User: The target is a histidine kinase from Bacteroidota, possibly just one domain of it, and the binder is a nanobody.

Target sequence: METKVQFKFFIIDDNFFCANLHKQYLTNMNYNDITLFANSRDCIDNLDQNPDIIFLDHNMEDIVGLEVLKKIKSYNPNIYVIMVLRQESIKTVVDALKFGAFDYLIKGNDVNEKMTMIITKIITIREQLKKNMFGFN

Starting nanobody: QVQLVESGGGLVQPRGSLRLSCAASGFTSSISWMSWYRQAPGKEREMVSTIKISSGSANYSDSVKGRFTISRDNAKNTVYLHMNSLKPEDTAVYYCNAVTTKGDPWGQGTQVTVSS

Backbone model:
Amino acid sequence: METKVQFKFFIIDDNFFCANLHKQYLTNMNYNDITLFANSRDCIDNLDQNPDIIFLDHNMEDIVGLEVLKKIKSYNPNIYVIMVLRQESIKTVVDALKFGAFDYLIKGNDVNEKMTMIITKIITIREQLKKNMFGFN
Amino acid sequence: QVQLVESGGGLVQPRGSLRLSCAASGFTSSISWMSWYRQAPGKEREMVSTIKISSGSANYSDSVKGRFTISRDNAKNTVYLHMNSLKPEDTAVYYCNAVTTKGDPWGQGTQVTVSS
């Protein structure tokens, strides 16, 4: 019997309003294993909780988001990191994807819809990886 | 493993002031933010104000900006909500919430009633 897929989420944002709104979107999607971090150091110090998906604010006060992304991917490259940006910057998006971010989203746009799309992509990828592990028969 | 106890609620006249307290106990070193929420009868709970424990940086909902001030006393593991220029629409049960690395506990609430 296959159990319902559950994800452990980290949300890193020094703006509580934004972090809590994003958490609310996840709980509305019936995801309840969500930990918020007000700074990047606390997130890094807690990676041993084995998060599956991290929403990482780029403009953190203590450590620049791209540096946090590199640390997360060095710790475990299988963690899906989504960069959260205040506005779209081609350079920032390219750098984030180059350093292993799975995707990005822009604050103040259709964040709820975008988060749903990103999580659906991750589910699809994990289903395909599951098929490849068992071979083609 | 963090417990929260609110106090300071009561009945107050319009344009009056009130100070709420939220005392935290237990594993308080894990707390990142403490927040005040409120819930009026028949309405959803809404965020009022939040404070980042490490820096003291505060944020407010638009409905209370300029009237409410959140502050902290880290030595007592307590946050305060200083409410000024109170209006009847501020009448609600006010709840304290903590965001920690180990869970997000709530207090039991304190009633604030602003007479009409």

Where is the site, and what covers it?

Model: All structures and outcomes here are model predictions, with nothing measured. The site spans the target's helical F16, F17 and D42, strand residues D13, L36 and F37, and loop residues D14, N15 and A38. The nanobody, numbered sequentially along its chain, meets it with W33 in CDR1, M47 in the framework, T50 and K52 in CDR2, and V99, T101 and D104 in CDR3.

User: In CDR1, S32 grazes the target's A38 and D42. What does S32G do?

Model: It is predicted to be highly advantageous, and this mutant becomes the running best. G32 only brushes A38, but the binder gains a salt bridge from K52 to target D14, packing of N59 on target F17, and packing of T101 on target D42. Removing the side chain may let the loop settle more snugly.

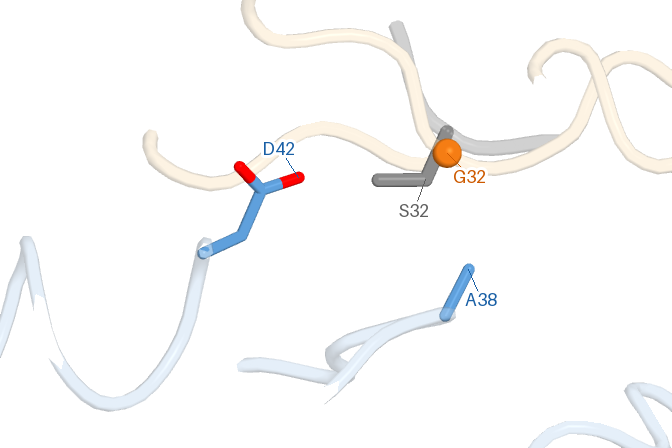
S32G beside target A38 and D42, with the old side chain gray, the new residue orange and target residues blue. The close-ups each come from a single predicted structure, whose polar contacts are dashed; the description keeps to bonds found in a majority of the models.

User: V99 rests against the target's F16 and L36. What about V99F?

Model: That is expected to hurt badly. The model cannot place the mutant with confidence, perhaps because the ring is too large for the space valine occupies.

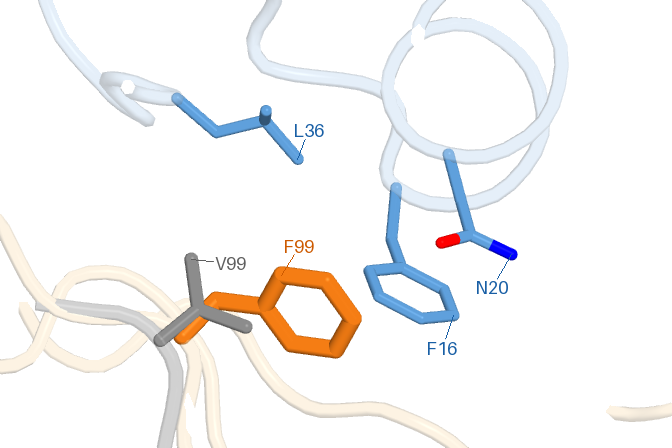
V99F with target F16, N20 and L36.

User: D104 forms a salt bridge with target K23. How does D104N fare?

Model: It is predicted to be tolerated, with no real change, so the running best stands. The neutral amide hardly reaches K23, which suggests the charge pair contributes little.

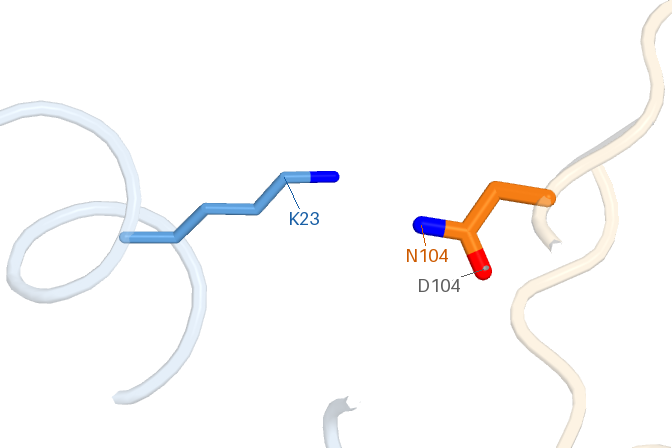
D104N near target K23.

User: W33 lies against target D13, F16, L36, F37 and A38. And W33F?

Model: The prediction is severely damaging. Phenylalanine keeps F16 and A38 and picks up D14 and N15, but loses D13, L36 and F37. A single ring probably cannot span the patch that tryptophan covers.

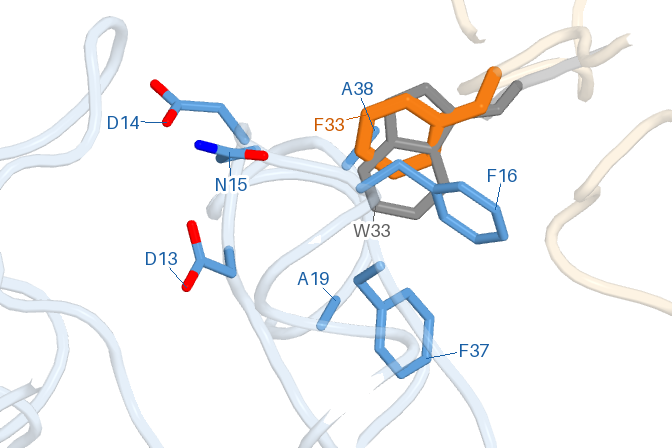
W33F among target D13, D14, N15, F16, F37 and A38.

User: T101 packs against target F37 and D42, and its backbone hydrogen-bonds to Q49. What happens with T101N?

Model: The substitution is predicted to be harmless but no improvement, and is not kept. Asparagine stays on F37 and hydrogen-bonds to D42, while the Q49 bond disappears. One polar contact may offset the other.

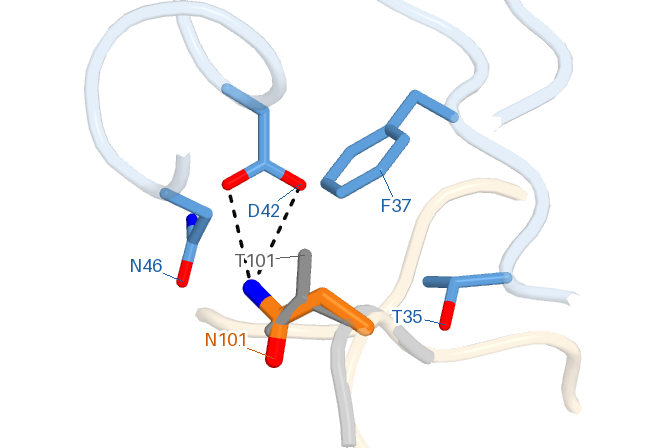
T101N with target T35, F37, D42 and N46.

User: Suppose T50W/T101N, where CDR2's T50 sits on target F16 and F17, and T101 on F37, D42 and Q49.

Model: This pair is predicted to be very harmful. N101 keeps those partners and adds N46, but W50 touches only F16, and the binder's M47 and N59 both lose target F17. Since T101N alone is tolerated, the likely cause is tryptophan crowding its neighbors off that ring.

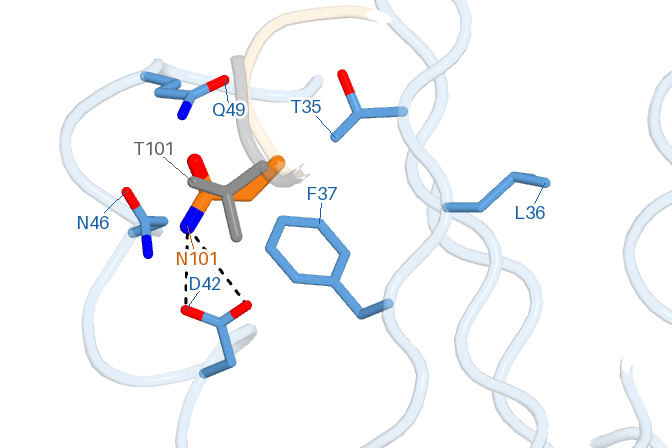
The T101N substitution of this mutant, with target F37, D42, N46 and Q49.

User: What if T50, on those two target phenylalanines, changes alone, as T50R?

Model: Expect it to hurt greatly. No reliable binding pose emerges. A long, charged side chain seems a poor match for a close aromatic surface.

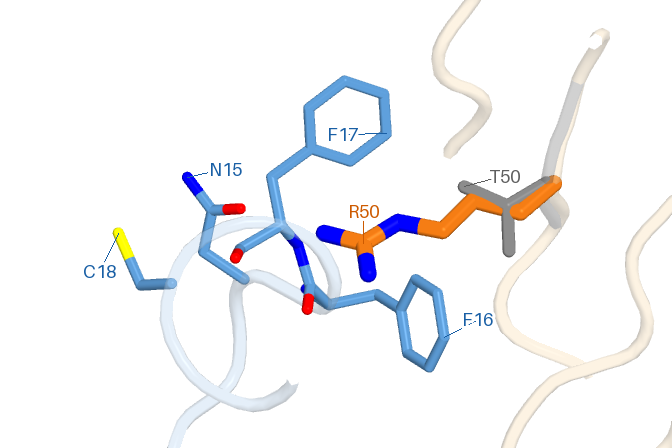
T50R laid onto the running best's pose, beside target N15, F16, F17 and C18.

User: Back to D104 and its salt bridge with target K23. What does D104A do?

Model: It is predicted to be tolerated, leaving the running best as it is. Alanine makes no lasting target contact, further evidence that the bridge is dispensable.

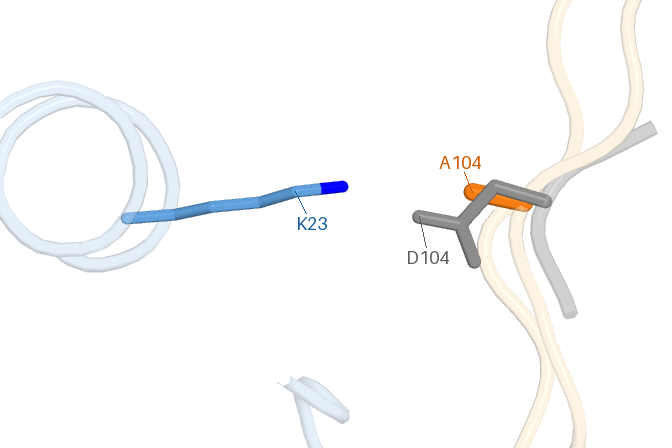
D104A near target K23.

User: Take N59Q/D104S. N59 in CDR2 leans on target F17, and D104 pairs with K23.

Model: Together they are expected to help greatly, making S32G/N59Q/D104S the running best. Q59 keeps F17 and hydrogen-bonds to target N15 and the backbone of F16. S104 has no stable contact, and the binder's M47 and V99 come off F16. Glutamine's extra reach is a plausible explanation, given the neutral results at 104, though neither substitution is tested alone.

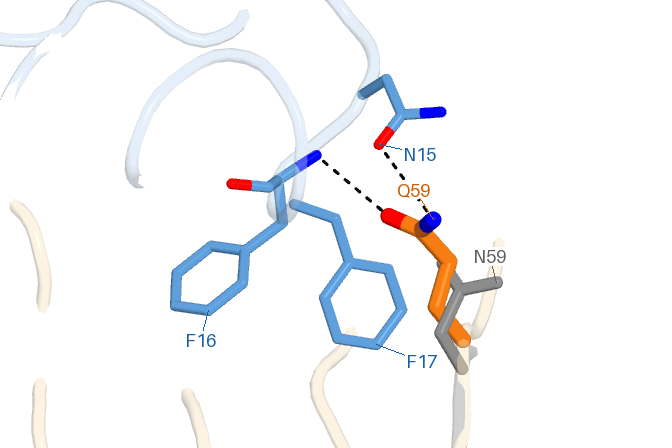
The N59Q substitution with target N15, F16 and F17.

User: G32 skims target A38, and T100 in CDR3 skims T35 and L36. How about G32L/T100H?

Model: That is predicted to be highly damaging. The mutant has no dependable pose. Both substitutions add bulk where there may be little room, and either could be responsible.

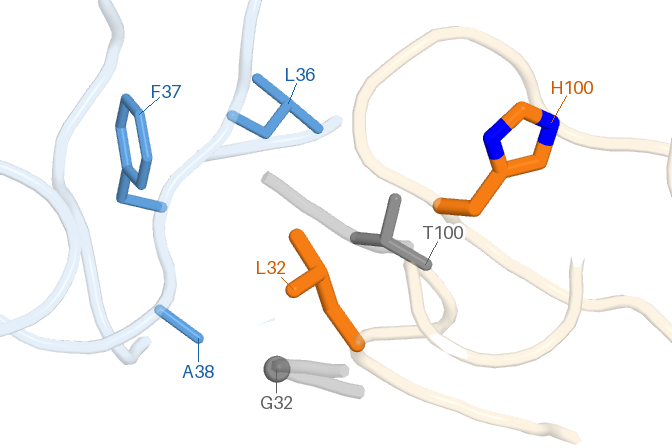
G32L/T100H with target L36, F37 and A38.

User: And reverting that glycine beside target A38, with G32S?

Model: The reversion is predicted to be harmful, so glycine stays. Serine brushes A38 and D42 again, while the binder's K52 loses its salt bridge to target D14 and its packing on A38. The bridge comes and goes with glycine, suggesting that position 32 influences how K52 sits.

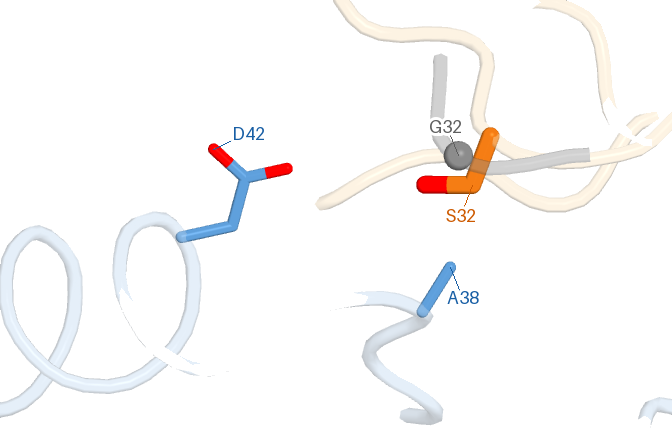
G32S beside target A38 and D42.

User: T101 now touches target F37, D42, N46 and Q49, and K102 hydrogen-bonds to N46. What comes of T101L/K102A?

Model: It is expected to hurt. L101 retains only F37, and A102 has no persistent contact, although the binder's M47, T50 and V99 gain packing on target F16 or F17. Nonpolar side chains probably suit this polar stretch poorly, but their effects cannot be separated.

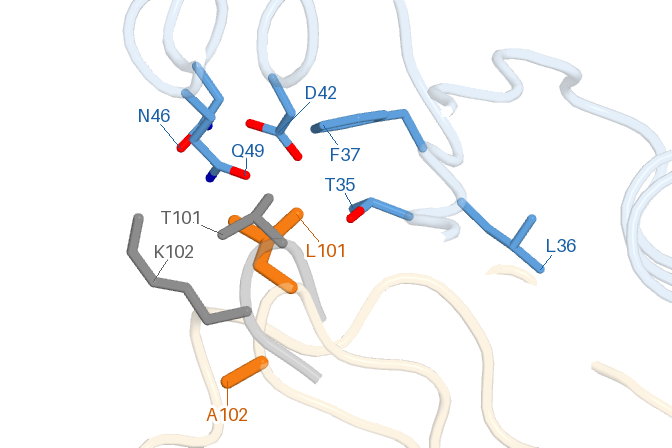
T101L/K102A with target F37, D42, N46 and Q49.

User: Consider S54D/T100I. S54 in CDR2 lightly touches target N39, as T100 does T35 and L36.

Model: The predictions make this one damaging. D54 hydrogen-bonds to N39 and the binder's S30 to target D42, but I100 makes no consistent contact. The binder also loses K52's salt bridge to D14 and T101's hold on D42 and Q49. The new bonds apparently fail to repay those losses, whichever substitution causes them.

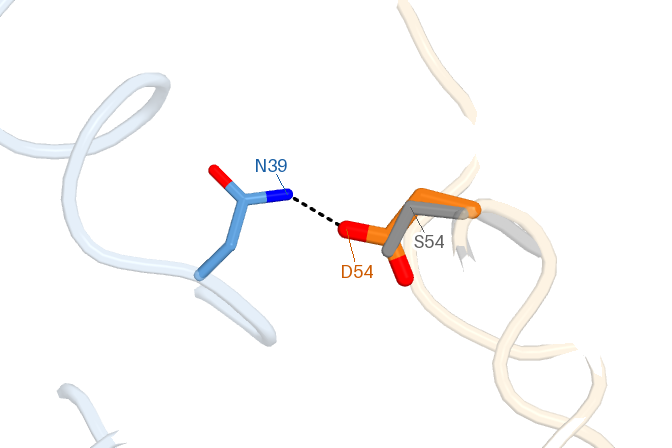
The S54D substitution beside target N39.

User: In this running best, W33 covers target D13, D14, F16, F37 and A38. What does W33F do here?

Model: It is again predicted to be very harmful. The smaller ring loses D13 and F37, and extra packing from the binder's M47, T50 and V99 does not rescue it. Tryptophan's breadth seems to matter in both backgrounds.

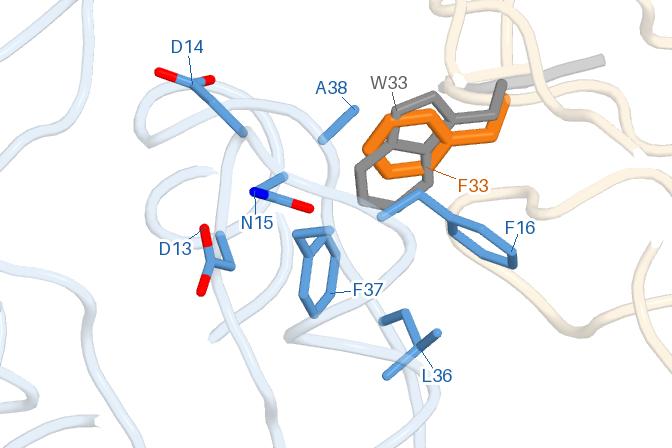
W33F among target D13, D14, F16, F37 and A38.

User: What of K52L/Q59N? K52 forms salt bridges with target D14 and E61, packs on A38 and hydrogen-bonds to its backbone. Q59 engages N15, F16 and F17.

Model: This mutant is expected to hurt severely. L52 just grazes D14 and A38, N59 keeps only F17, and the binder's T101 loses target Q49. Leucine cannot pair with acids and asparagine probably falls short, so both may contribute.

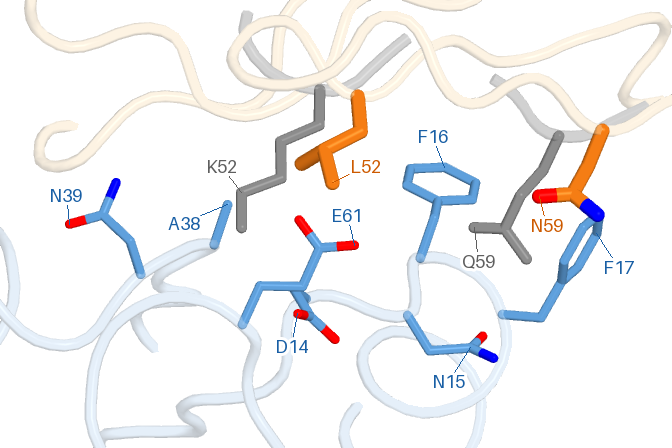
K52L/Q59N with target D14, N15, F16, F17, A38 and E61.

User: And G32N/Q59N, changing the glycine near target A38 and the glutamine on N15, F16 and F17?

Model: It is predicted to be strongly damaging. No convincing pose is found. N59 supports a pose in earlier designs, so crowding at 32 is a reasonable suspect, though it is not isolated.

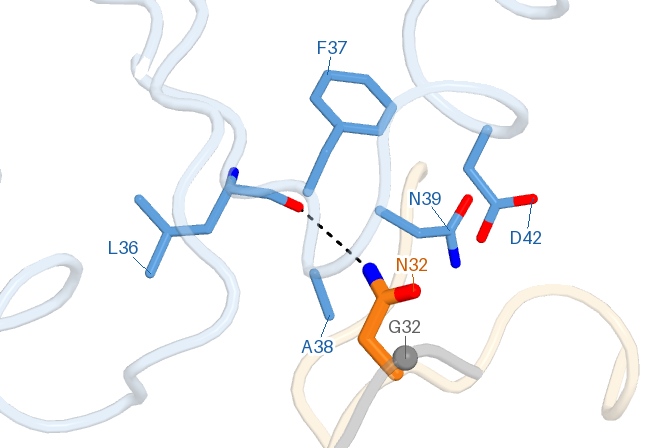
The G32N substitution with target L36, F37, A38, N39 and D42.

User: How does Q59R/V99I fare? Q59 has those same three partners, and V99 rests on target L36.

Model: The pair is predicted to be very harmful. I99 touches both F16 and L36, whereas R59 scarcely meets N15 and loses both hydrogen bonds and F17. Arginine may fit poorly where the amide sits, but isoleucine could share the blame.

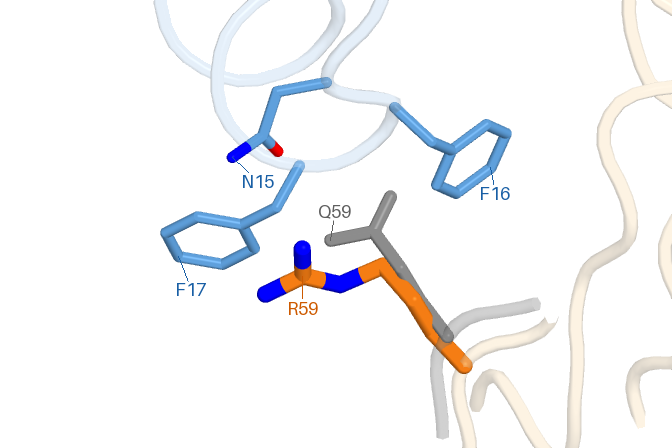
The Q59R substitution with target N15, F16 and F17.

User: What about G32W/W33V, with G32 beside target A38 and W33 across D13, D14, F16, F37 and A38?

Model: Moving the tryptophan this way is expected to hurt badly. The model finds no trustworthy pose. The mutant probably both crowds position 32 and leaves the patch under 33 uncovered.

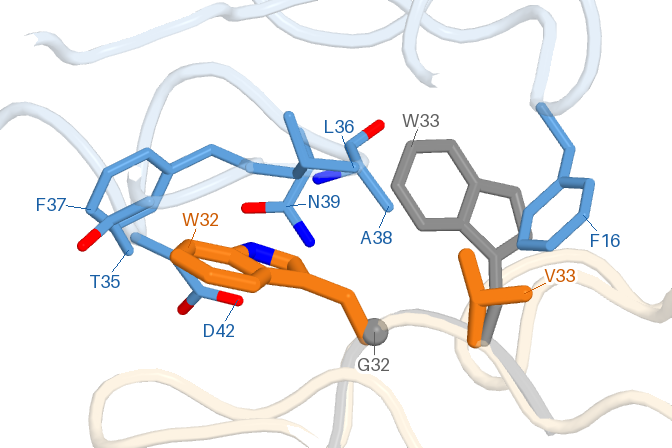
G32W/W33V laid onto the running best's pose, with target F16, L36, F37, A38 and D42.

User: Which design is best overall?

Model: S32G/N59Q/D104S, which is predicted to be far better than the start and has a confidently modelled interface.

Final sequence: QVQLVESGGGLVQPRGSLRLSCAASGFTSSIGWMSWYRQAPGKEREMVSTIKISSGSAQYSDSVKGRFTISRDNAKNTVYLHMNSLKPEDTAVYYCNAVTTKGSPWGQGTQVTVSS

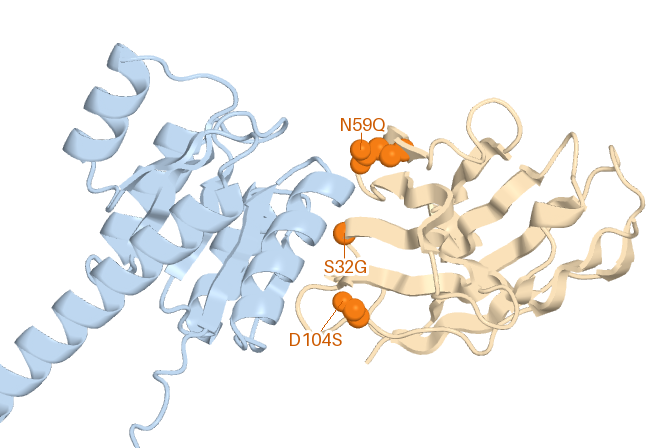
The final complex, with the target pale blue, the binder pale orange and side chains that differ from the start as orange spheres.

User: So what does this target want from a binder?

Model: The predictions favor tryptophan at binder position 33, spread across target D13, D14, F16, F37 and A38, with glycine beside it at 32. They favor compact residues at 50 and 99, against target F16 and L36, and a small polar residue, threonine or asparagine, at 101 by F37 and D42.

With evidence only from paired substitutions, they also favor lysine at 52 for the target's acidic D14 and E61, glutamine at 59 for N15 and the F16 backbone, and lysine at 102 for N46. Position 104 appears not to need its charge.

They argue against adding a side chain at 32, shrinking 33, putting large residues at 50 or 99, and trading the polar contacts of CDR2 and CDR3 for hydrophobic ones.